# Swaps in a minibinder against an ImmA/IrrE family metallo-endopeptidase

Target, from Bacillales: MINTFFWSESSQALFTDNTGLLFLIESLTPQQQWQDFCHELYHVLLHTRHQGRMSPLFREYQENKANNFMYHACIPSFMLDELEQSDSNALTVHHVQQLFNVEYDFAVKRLEQYINNKQFF

Starting binder: MSDELEDRVAELADEIVNVDDDDEKDLLIAELFQALEELEEDGKVSMPIPINPELFRRVAERILERRRQ

Co-folded model of the target and the binder:
Amino acid sequence: MINTFFWSESSQALFTDNTGLLFLIESLTPQQQWQDFCHELYHVLLHTRHQGRMSPLFREYQENKANNFMYHACIPSFMLDELEQSDSNALTVHHVQQLFNVEYDFAVKRLEQYINNKQFF
Amino acid sequence: MSDELEDRVAELADEIVNVDDDDEKDLLIAELFQALEELEEDGKVSMPIPINPELFRRVAERILERRRQ
Repeated sequence: MINTFFWSESSQALFTDNTGLLFLIESLTPQQQWQDFCHELYHVLLHTRHQGRMSPLFREYQENKANNFMYHACIPSFMLDELEQSDSNALTVHHVQQLFNVEYDFAVKRLEQYINNKQFF
Repeated sequence: MSDELEDRVAELADEIVNVDDDDEKDLLIAELFQALEELEEDGKVSMPIPINPELFRRVAERILERRRQ
């Protein structure tokens, strides 16, 4: 069971009695809230480990995985591939932002990641 | 039935964190969100309203169609 709540504190995930609780910052834009939801959803689905009991290095590893999940869930690589193949000028931050309904800076970082991965292959 | 879907969600989450291939990861994530939407209809999941639900649903359907081919 997964329940989502809005509150004034930081976005976070808790897991208790087979129930996942996602808390999202109420003051964020709807785009930022959806992005945070994807991040915290990762932690709920993996039965979030007690973060206070994790080593700092393992916690950083889990946060990197949650962010990777978030980027792919919001802006799938195959859709960027299709966009690039149809028109080499269509792969712009503004077009990605409009197509996927994400924040500008989020689209910038996703495109940087996508382009960098393509250059190494 | 809902137990099978909950088990599938757990399997998808585990597969997603271990997959390095972007195309396979995208397909697994799309399947995950479809399963979560079904669980939400059953009252087992509550999610915020997706900012672009029509586009998100179309993306998930297209990914699954490509996987079948």

Nothing here is measured in a lab: all structures and outcomes are computed predictions.

## L32N+F33Q

In the binder's second helix, L32 rests on target L45 and F69, and F33 on W34, L41 and A73. Does L32N+F33Q reduce affinity relative to the reference, the best design so far?

Yes, predicted affinity falls sharply, and no reliable pose emerges. Two polar amides probably suit this hydrophobic surface poorly.

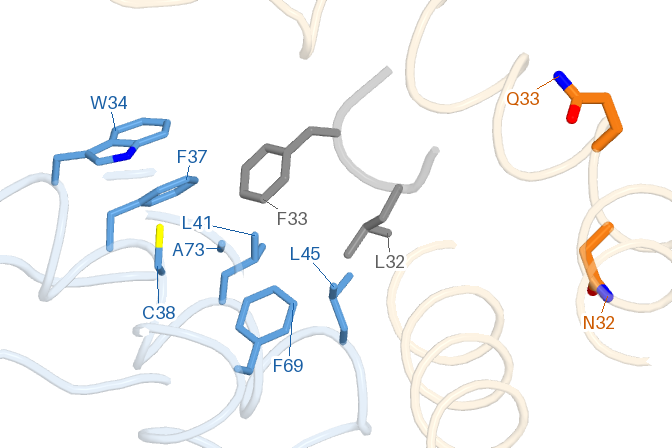
L32N+F33Q laid onto the earlier pose near target W34, L41, L45 and F69, with old side chains gray, new ones orange and target residues blue. Dashes in these pictures mark polar contacts in a single prediction; the discussion ignores those that don't recur across predictions.

## D22P+K44S

Binder D22, in helix 2, touches target H72 and hydrogen-bonds to S77, while loop residue K44 pairs backbones with target I2. How does D22P+K44S bind?

More weakly than the reference, the model predicts. S44 keeps the pairing, but P22 only grazes S77, so the lost hydrogen bond may contribute.

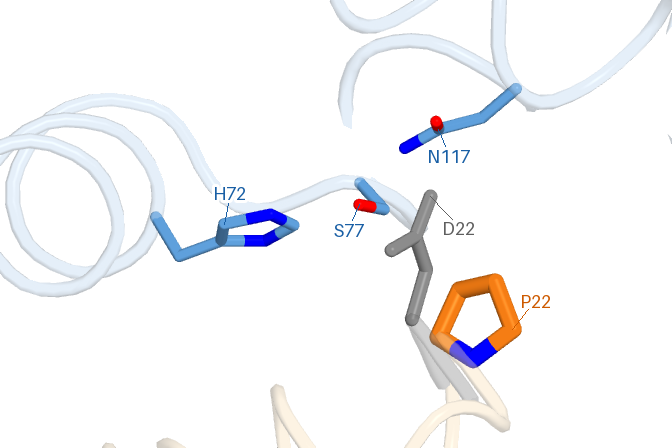
D22P with target H72, S77 and N117.

## I49E

Binder loop residue I49 just brushes target W34. Is I49E harmful or helpful?

Helpful, by prediction, and it becomes the reference. E49 makes the same faint contact, so the contacts leave the gain unexplained.

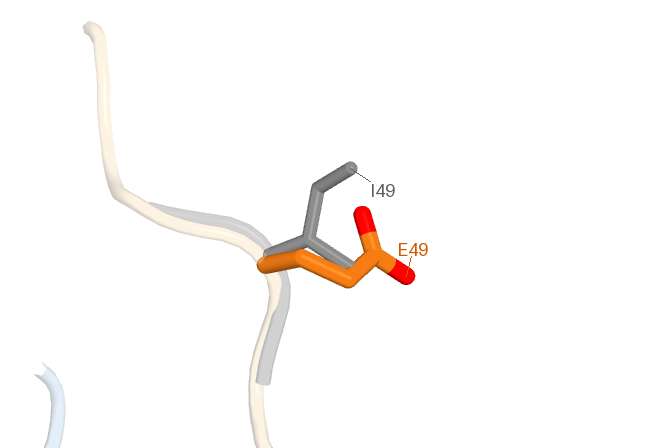
I49E, with no target residue close enough to draw.

## V59S+I63H

In the binder's third helix, V59 lies against target F78, and I63 has no lasting target contact. Does V59S+I63H reduce affinity?

No, predicted affinity stays about level, and the reference stands. S59 still meets F78 and H63 finds no partner, though binder D26 loses its hydrogen bond to H72.

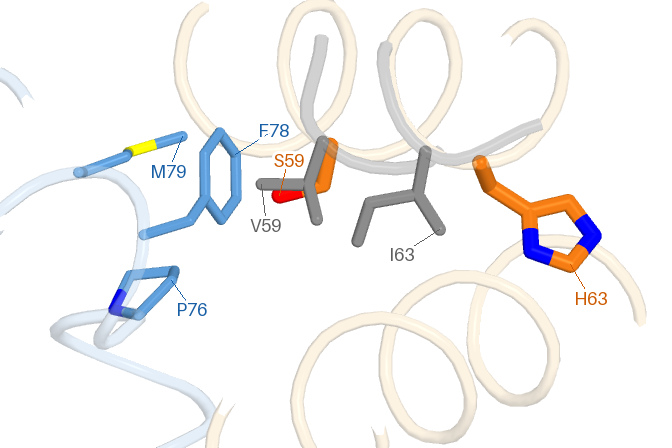
V59S+I63H with target P76, F78 and M79.

## L55F+R58F

In binder helix 3, L55 contacts target P76, M79 and F100, while R58 touches M79 and forms a salt bridge with E82. How does L55F+R58F compare?

It is expected to bind more weakly than the reference. Binder F55 loses P76, and binder F58 makes no stable contact. Giving up the charge pair is a plausible cost, though the swaps are not separated.

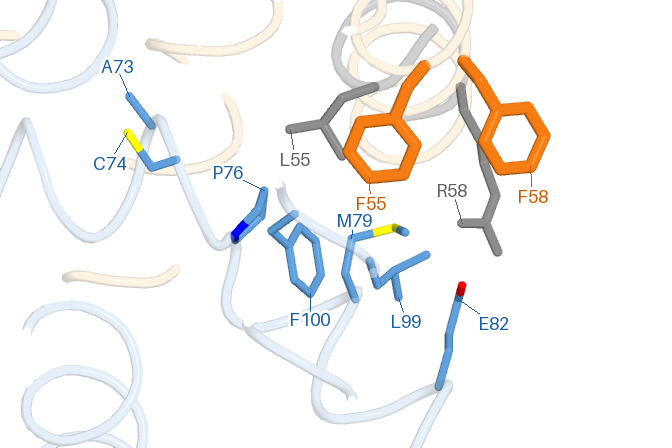
L55F+R58F with target P76, M79, E82 and F100.

## V45Y

Binder V45, in the loop, sits against target I2. Does V45Y help or harm?

It harms greatly in the prediction, leaving no trustworthy pose. Tyrosine may be too bulky between binder K44 and S46, which both pair with the target's backbone.

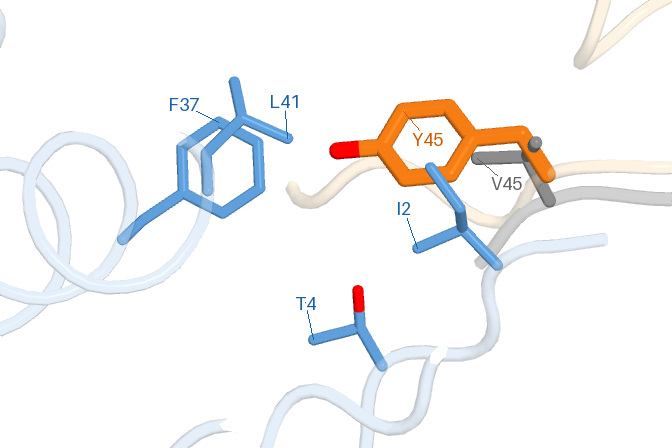
V45Y with target I2, T4, F37 and L41.

## L32I+P50R+I51A

Binder L32 contacts target L45 and F69. In the loop, P50 touches target W34, and I51 touches P30, Q31, W34 and N101. Does L32I+P50R+I51A lower affinity?

No, predicted affinity rises, making this the reference. I32 only skims its partners, R50 and A51 both meet W34, and A51 keeps a backbone hydrogen bond to N101. Binder N52 gains target F100. The loop may settle better, but no single swap can be credited.

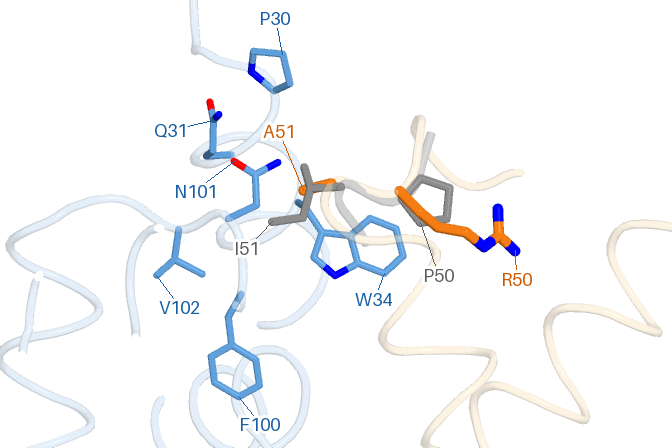
P50R+I51A with target P30, Q31, W34, F100 and N101.

## V19T+D26Q

Binder loop residue V19 has no lasting contact. D26, in helix 2, touches target P76, S77 and F78 and hydrogen-bonds to the backbone of the last two. How does V19T+D26Q bind?

Less tightly than the reference, as modelled. T19 stays unengaged, while Q26 keeps P76 and bonds to H72 but loses both backbone bonds. A short carboxylate probably fits those backbone amides better.

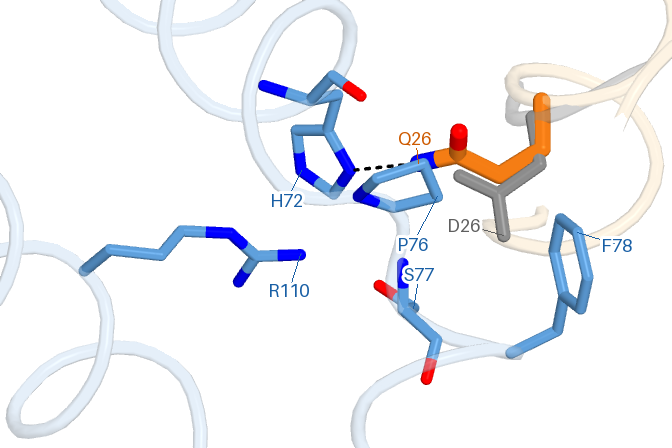
D26Q with target H72, P76, S77 and F78.

## F33L+M47W+R58F

Binder F33 nestles among target W34, L41, F69 and A73, loop residue M47 touches F37, and R58 contacts F78, M79 and E82. Is F33L+M47W+R58F harmful or helpful?

Very harmful, the prediction suggests, with no dependable pose. Leucine may underfill the pocket, tryptophan may crowd the loop, and the salt bridge cannot form. Their shares are unknown.

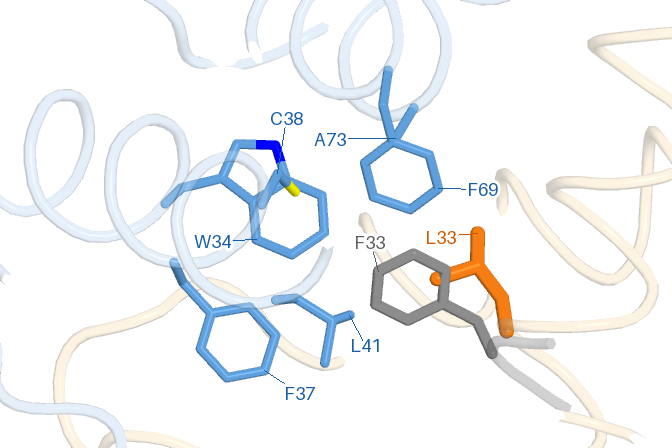
F33L with target W34, L41, F69 and A73.

## L55E

Binder L55 now lies on target C74, P76 and M79. Does L55E reduce affinity?

Yes, computed affinity drops. E55 has no stable contact, and binder A51, N52 and F56 lose contacts too. This nonpolar patch probably disfavors a charge, and the earlier variant carrying L55F suggests that shape may also matter.

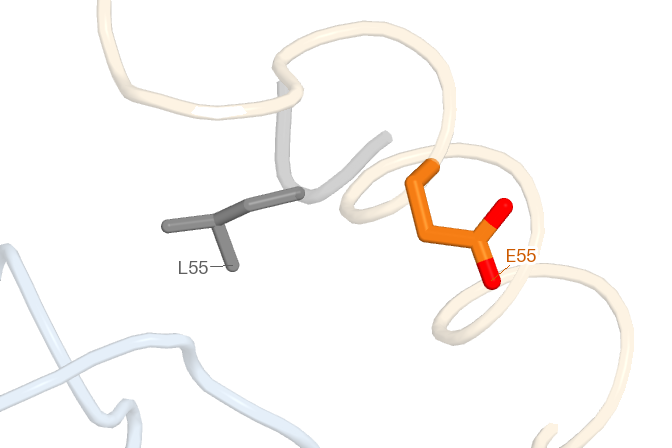
L55E, with the old binder laid onto the new pose and no target residue close enough to draw.

## F33S

Binder F33 occupies the site lined by target W34, L41, F69 and A73. How does F33S bind?

Far more weakly than the reference, by prediction, with no convincing pose. This swap isolates position 33. Together with the glutamine and leucine variants, it suggests that the site needs a large hydrophobic ring.

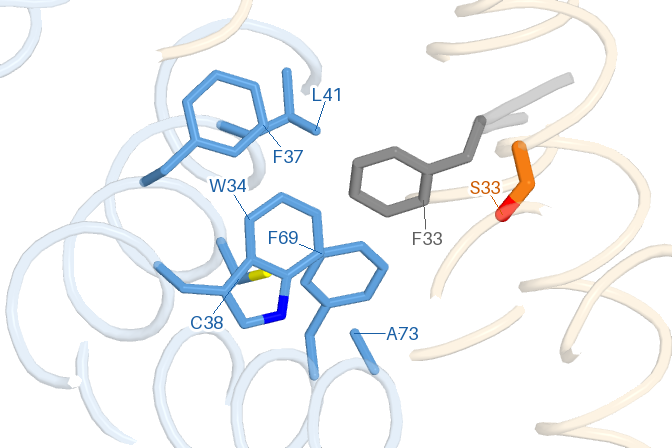
F33S with target W34, L41, F69 and A73.

## S46Q+N52D

In the binder's loop, S46 hydrogen-bonds to target I2 and T4, while N52 bonds to the backbone of L99 and touches F100. Does S46Q+N52D help or harm?

It harms predicted binding. Q46 keeps its backbone bonds but loses serine's side-chain bond to T4, and D52 disengages. Aspartate lacks asparagine's amide donor, which may explain the lost L99 bond.

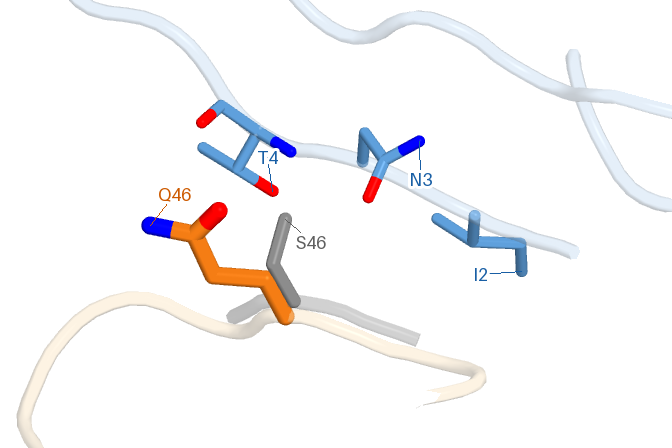
S46Q with target I2, N3 and T4.

## V17W+R62L

Binder V17, in helix 1, touches target L46 and bonds through its backbone to K65. Binder R62, in helix 3, leans on F78. Does V17W+R62L weaken binding?

Yes, in the model it does. L62 keeps F78, and W17 spreads over target L46, F58, Y61, Q62 and K65, though without the backbone bond. Wider contact evidently need not mean a better fit.

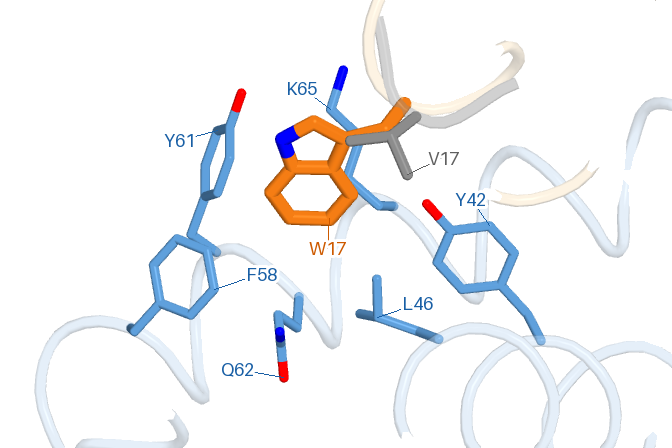
V17W with target L46, F58, Y61, Q62 and K65.

## D22N+S46Y

Binder D22 hydrogen-bonds to target S77, and the side chain of S46 to the backbone of target T4. How does D22N+S46Y compare with the reference?

Its predicted binding is weaker. N22 still touches S77 and Y46 keeps its backbone bonds, but both side-chain bonds vanish. As with S46Q, a longer residue seems unable to stand in for serine.

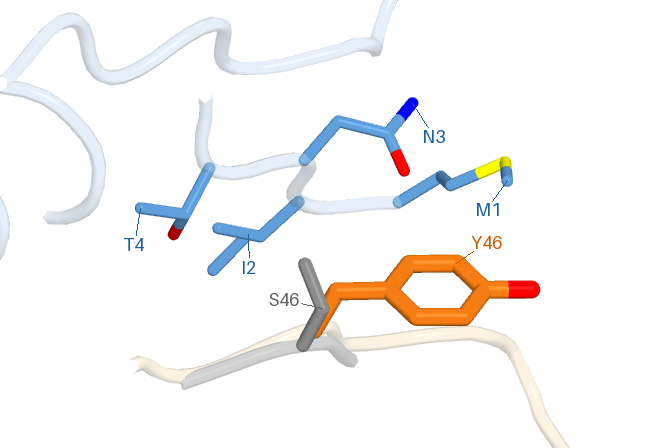
S46Y with target I2, N3 and T4.

## V59S+I63H

Binder V59 still touches target F78, and I63 still lacks a partner. Is V59S+I63H harmful or helpful now that the reference carries L32I+P50R+I51A?

Helpful, according to the prediction, and it becomes the reference. S59 and H63 each touch F78 and hydrogen-bond to target E82. The intervening swaps may position helix 3 to make these bonds, which were absent when the pair was neutral.

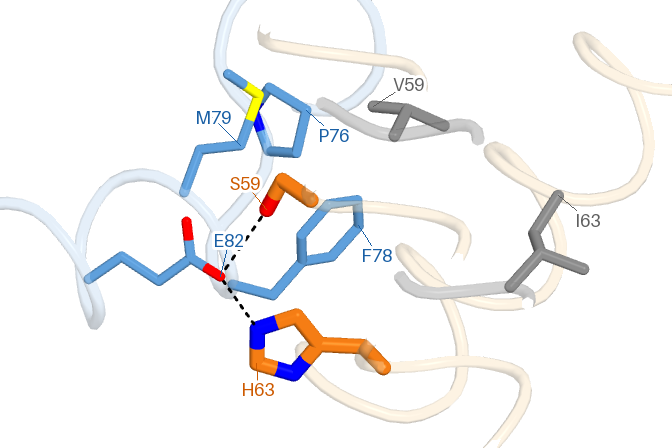
V59S+I63H with target F78, M79 and E82.

## E6F+V17G

In binder helix 1, E6 grazes target M1 and V17 rests on target L46. Does E6F+V17G reduce affinity?

Yes, predicted affinity drops steeply. F6 reaches target I2, and G17 bonds through its backbone to K65 but leaves L46. Glycine removes a hydrophobic contact and may loosen the helix, although E6F could share the blame.

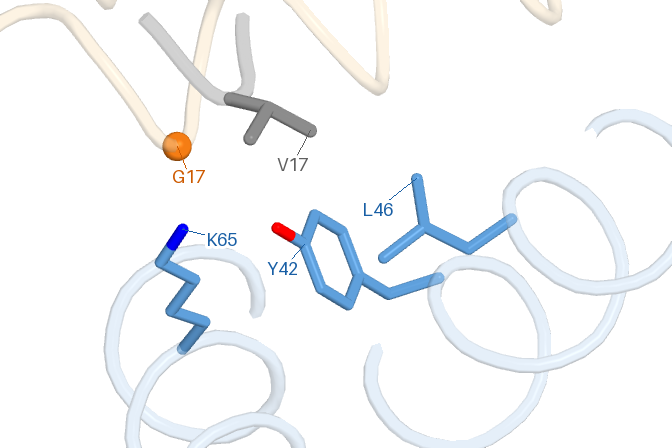
V17G with target Y42, L46 and K65.

## D22S+F56R

Binder D22 now touches target H72 and bonds to N117, while F56, in helix 3, covers P76 and M79. How does D22S+F56R bind?

More weakly than the reference, in the calculation. S22 only brushes S77, and R56 trades its packing for a hydrogen bond to the backbone of A73. That bond probably cannot repay both losses.

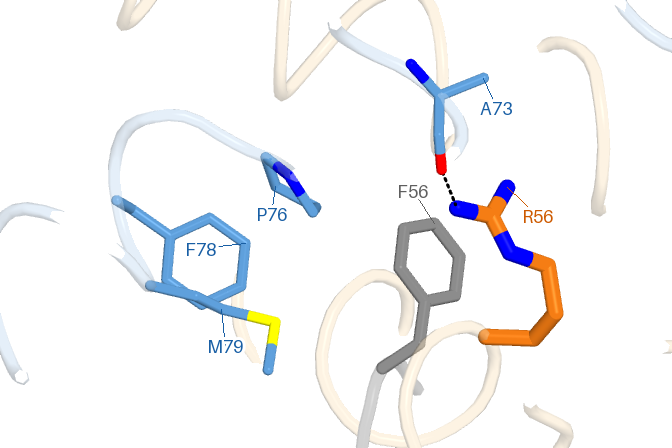
F56R with target A73, P76, F78 and M79.

## M1G+K25L

Binder M1 has no lasting target contact, and K25, in helix 2, hydrogen-bonds to target N68. Does M1G+K25L help or harm?

It helps predicted binding and becomes the reference. G1 stays free, while L25 settles on target F69 and H72, and binder I16 gains Y42 and L45. Leucine against aromatic rings is the likelier cause, though it is not tested alone.

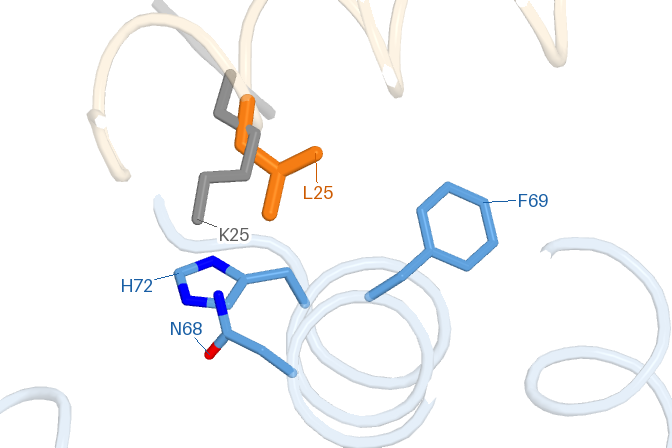
K25L with target N68, F69 and H72.

## D22L+R50H

Binder D22 touches target H72 and bonds to N68 and N117. R50 touches W34 and bonds to the backbone of A73. Does D22L+R50H lower affinity?

Yes, the predicted loss is large. L22 keeps H72 and H50 keeps W34, but their hydrogen bonds disappear. Leucine's side chain cannot make such bonds, and histidine is probably too short to reach A73.

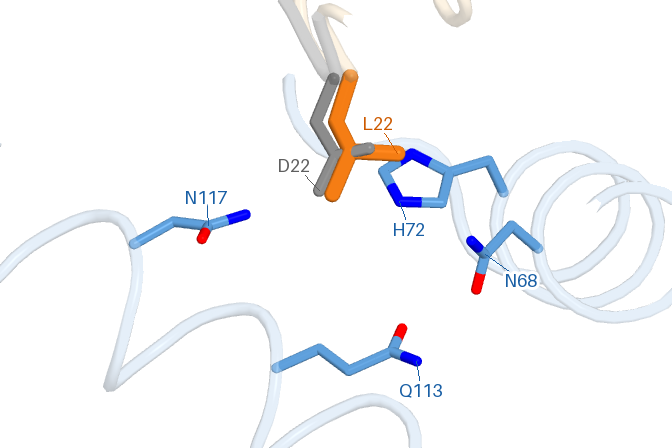
D22L with target N68, H72, Q113 and N117.

## What this target wants

The best design carries M1G+K25L+L32I+I49E+P50R+I51A+V59S+I63H and is predicted to bind far better than the start.

Final binder: GSDELEDRVAELADEIVNVDDDDELDLLIAEIFQALEELEEDGKVSMPERANPELFRRSAERHLERRRQ

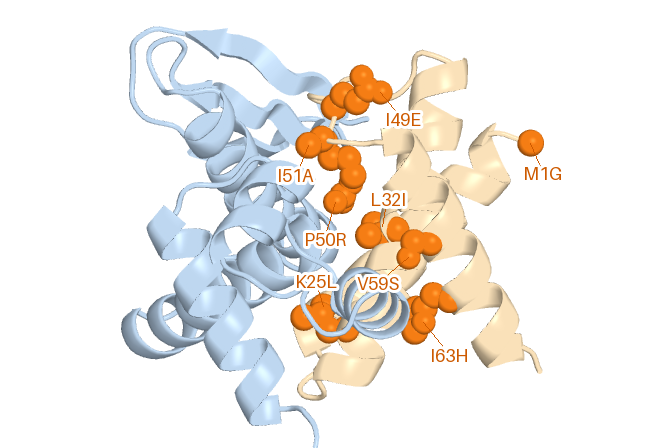
The final complex, with the target pale blue, the binder pale orange and side chains that differ from the start as orange spheres.

The predictions favor a hydrophobic face on the first two helices. Binder F33 anchors it at target L41 and A73, with aliphatic I16, V17, L25 and I29 covering target Y42, L45, L46 and F69. Beside it, they favor aspartates at binder 22 and 26, bonding to target N68, H72, S77 and N117. Every variant replacing either scores as weaker, though always alongside another swap.

In the loop, the modelled interface uses compact V45 and S46 along target I2 and T4, R50 reaching A73, and N52 bonding to L99. It also favors glutamate over isoleucine at 49. On helix 3, it favors hydrophobic L55 and F56 around target M79, with polar S59 and H63 near F78 and E82 once the earlier swaps are in place.

The clearest things to avoid, as predicted, are shrinking F33, putting a bulky ring at 45 and placing an acid at 55. Lengthening S46 or replacing V17 with glycine or tryptophan also looks unfavorable, though that evidence comes from combined swaps.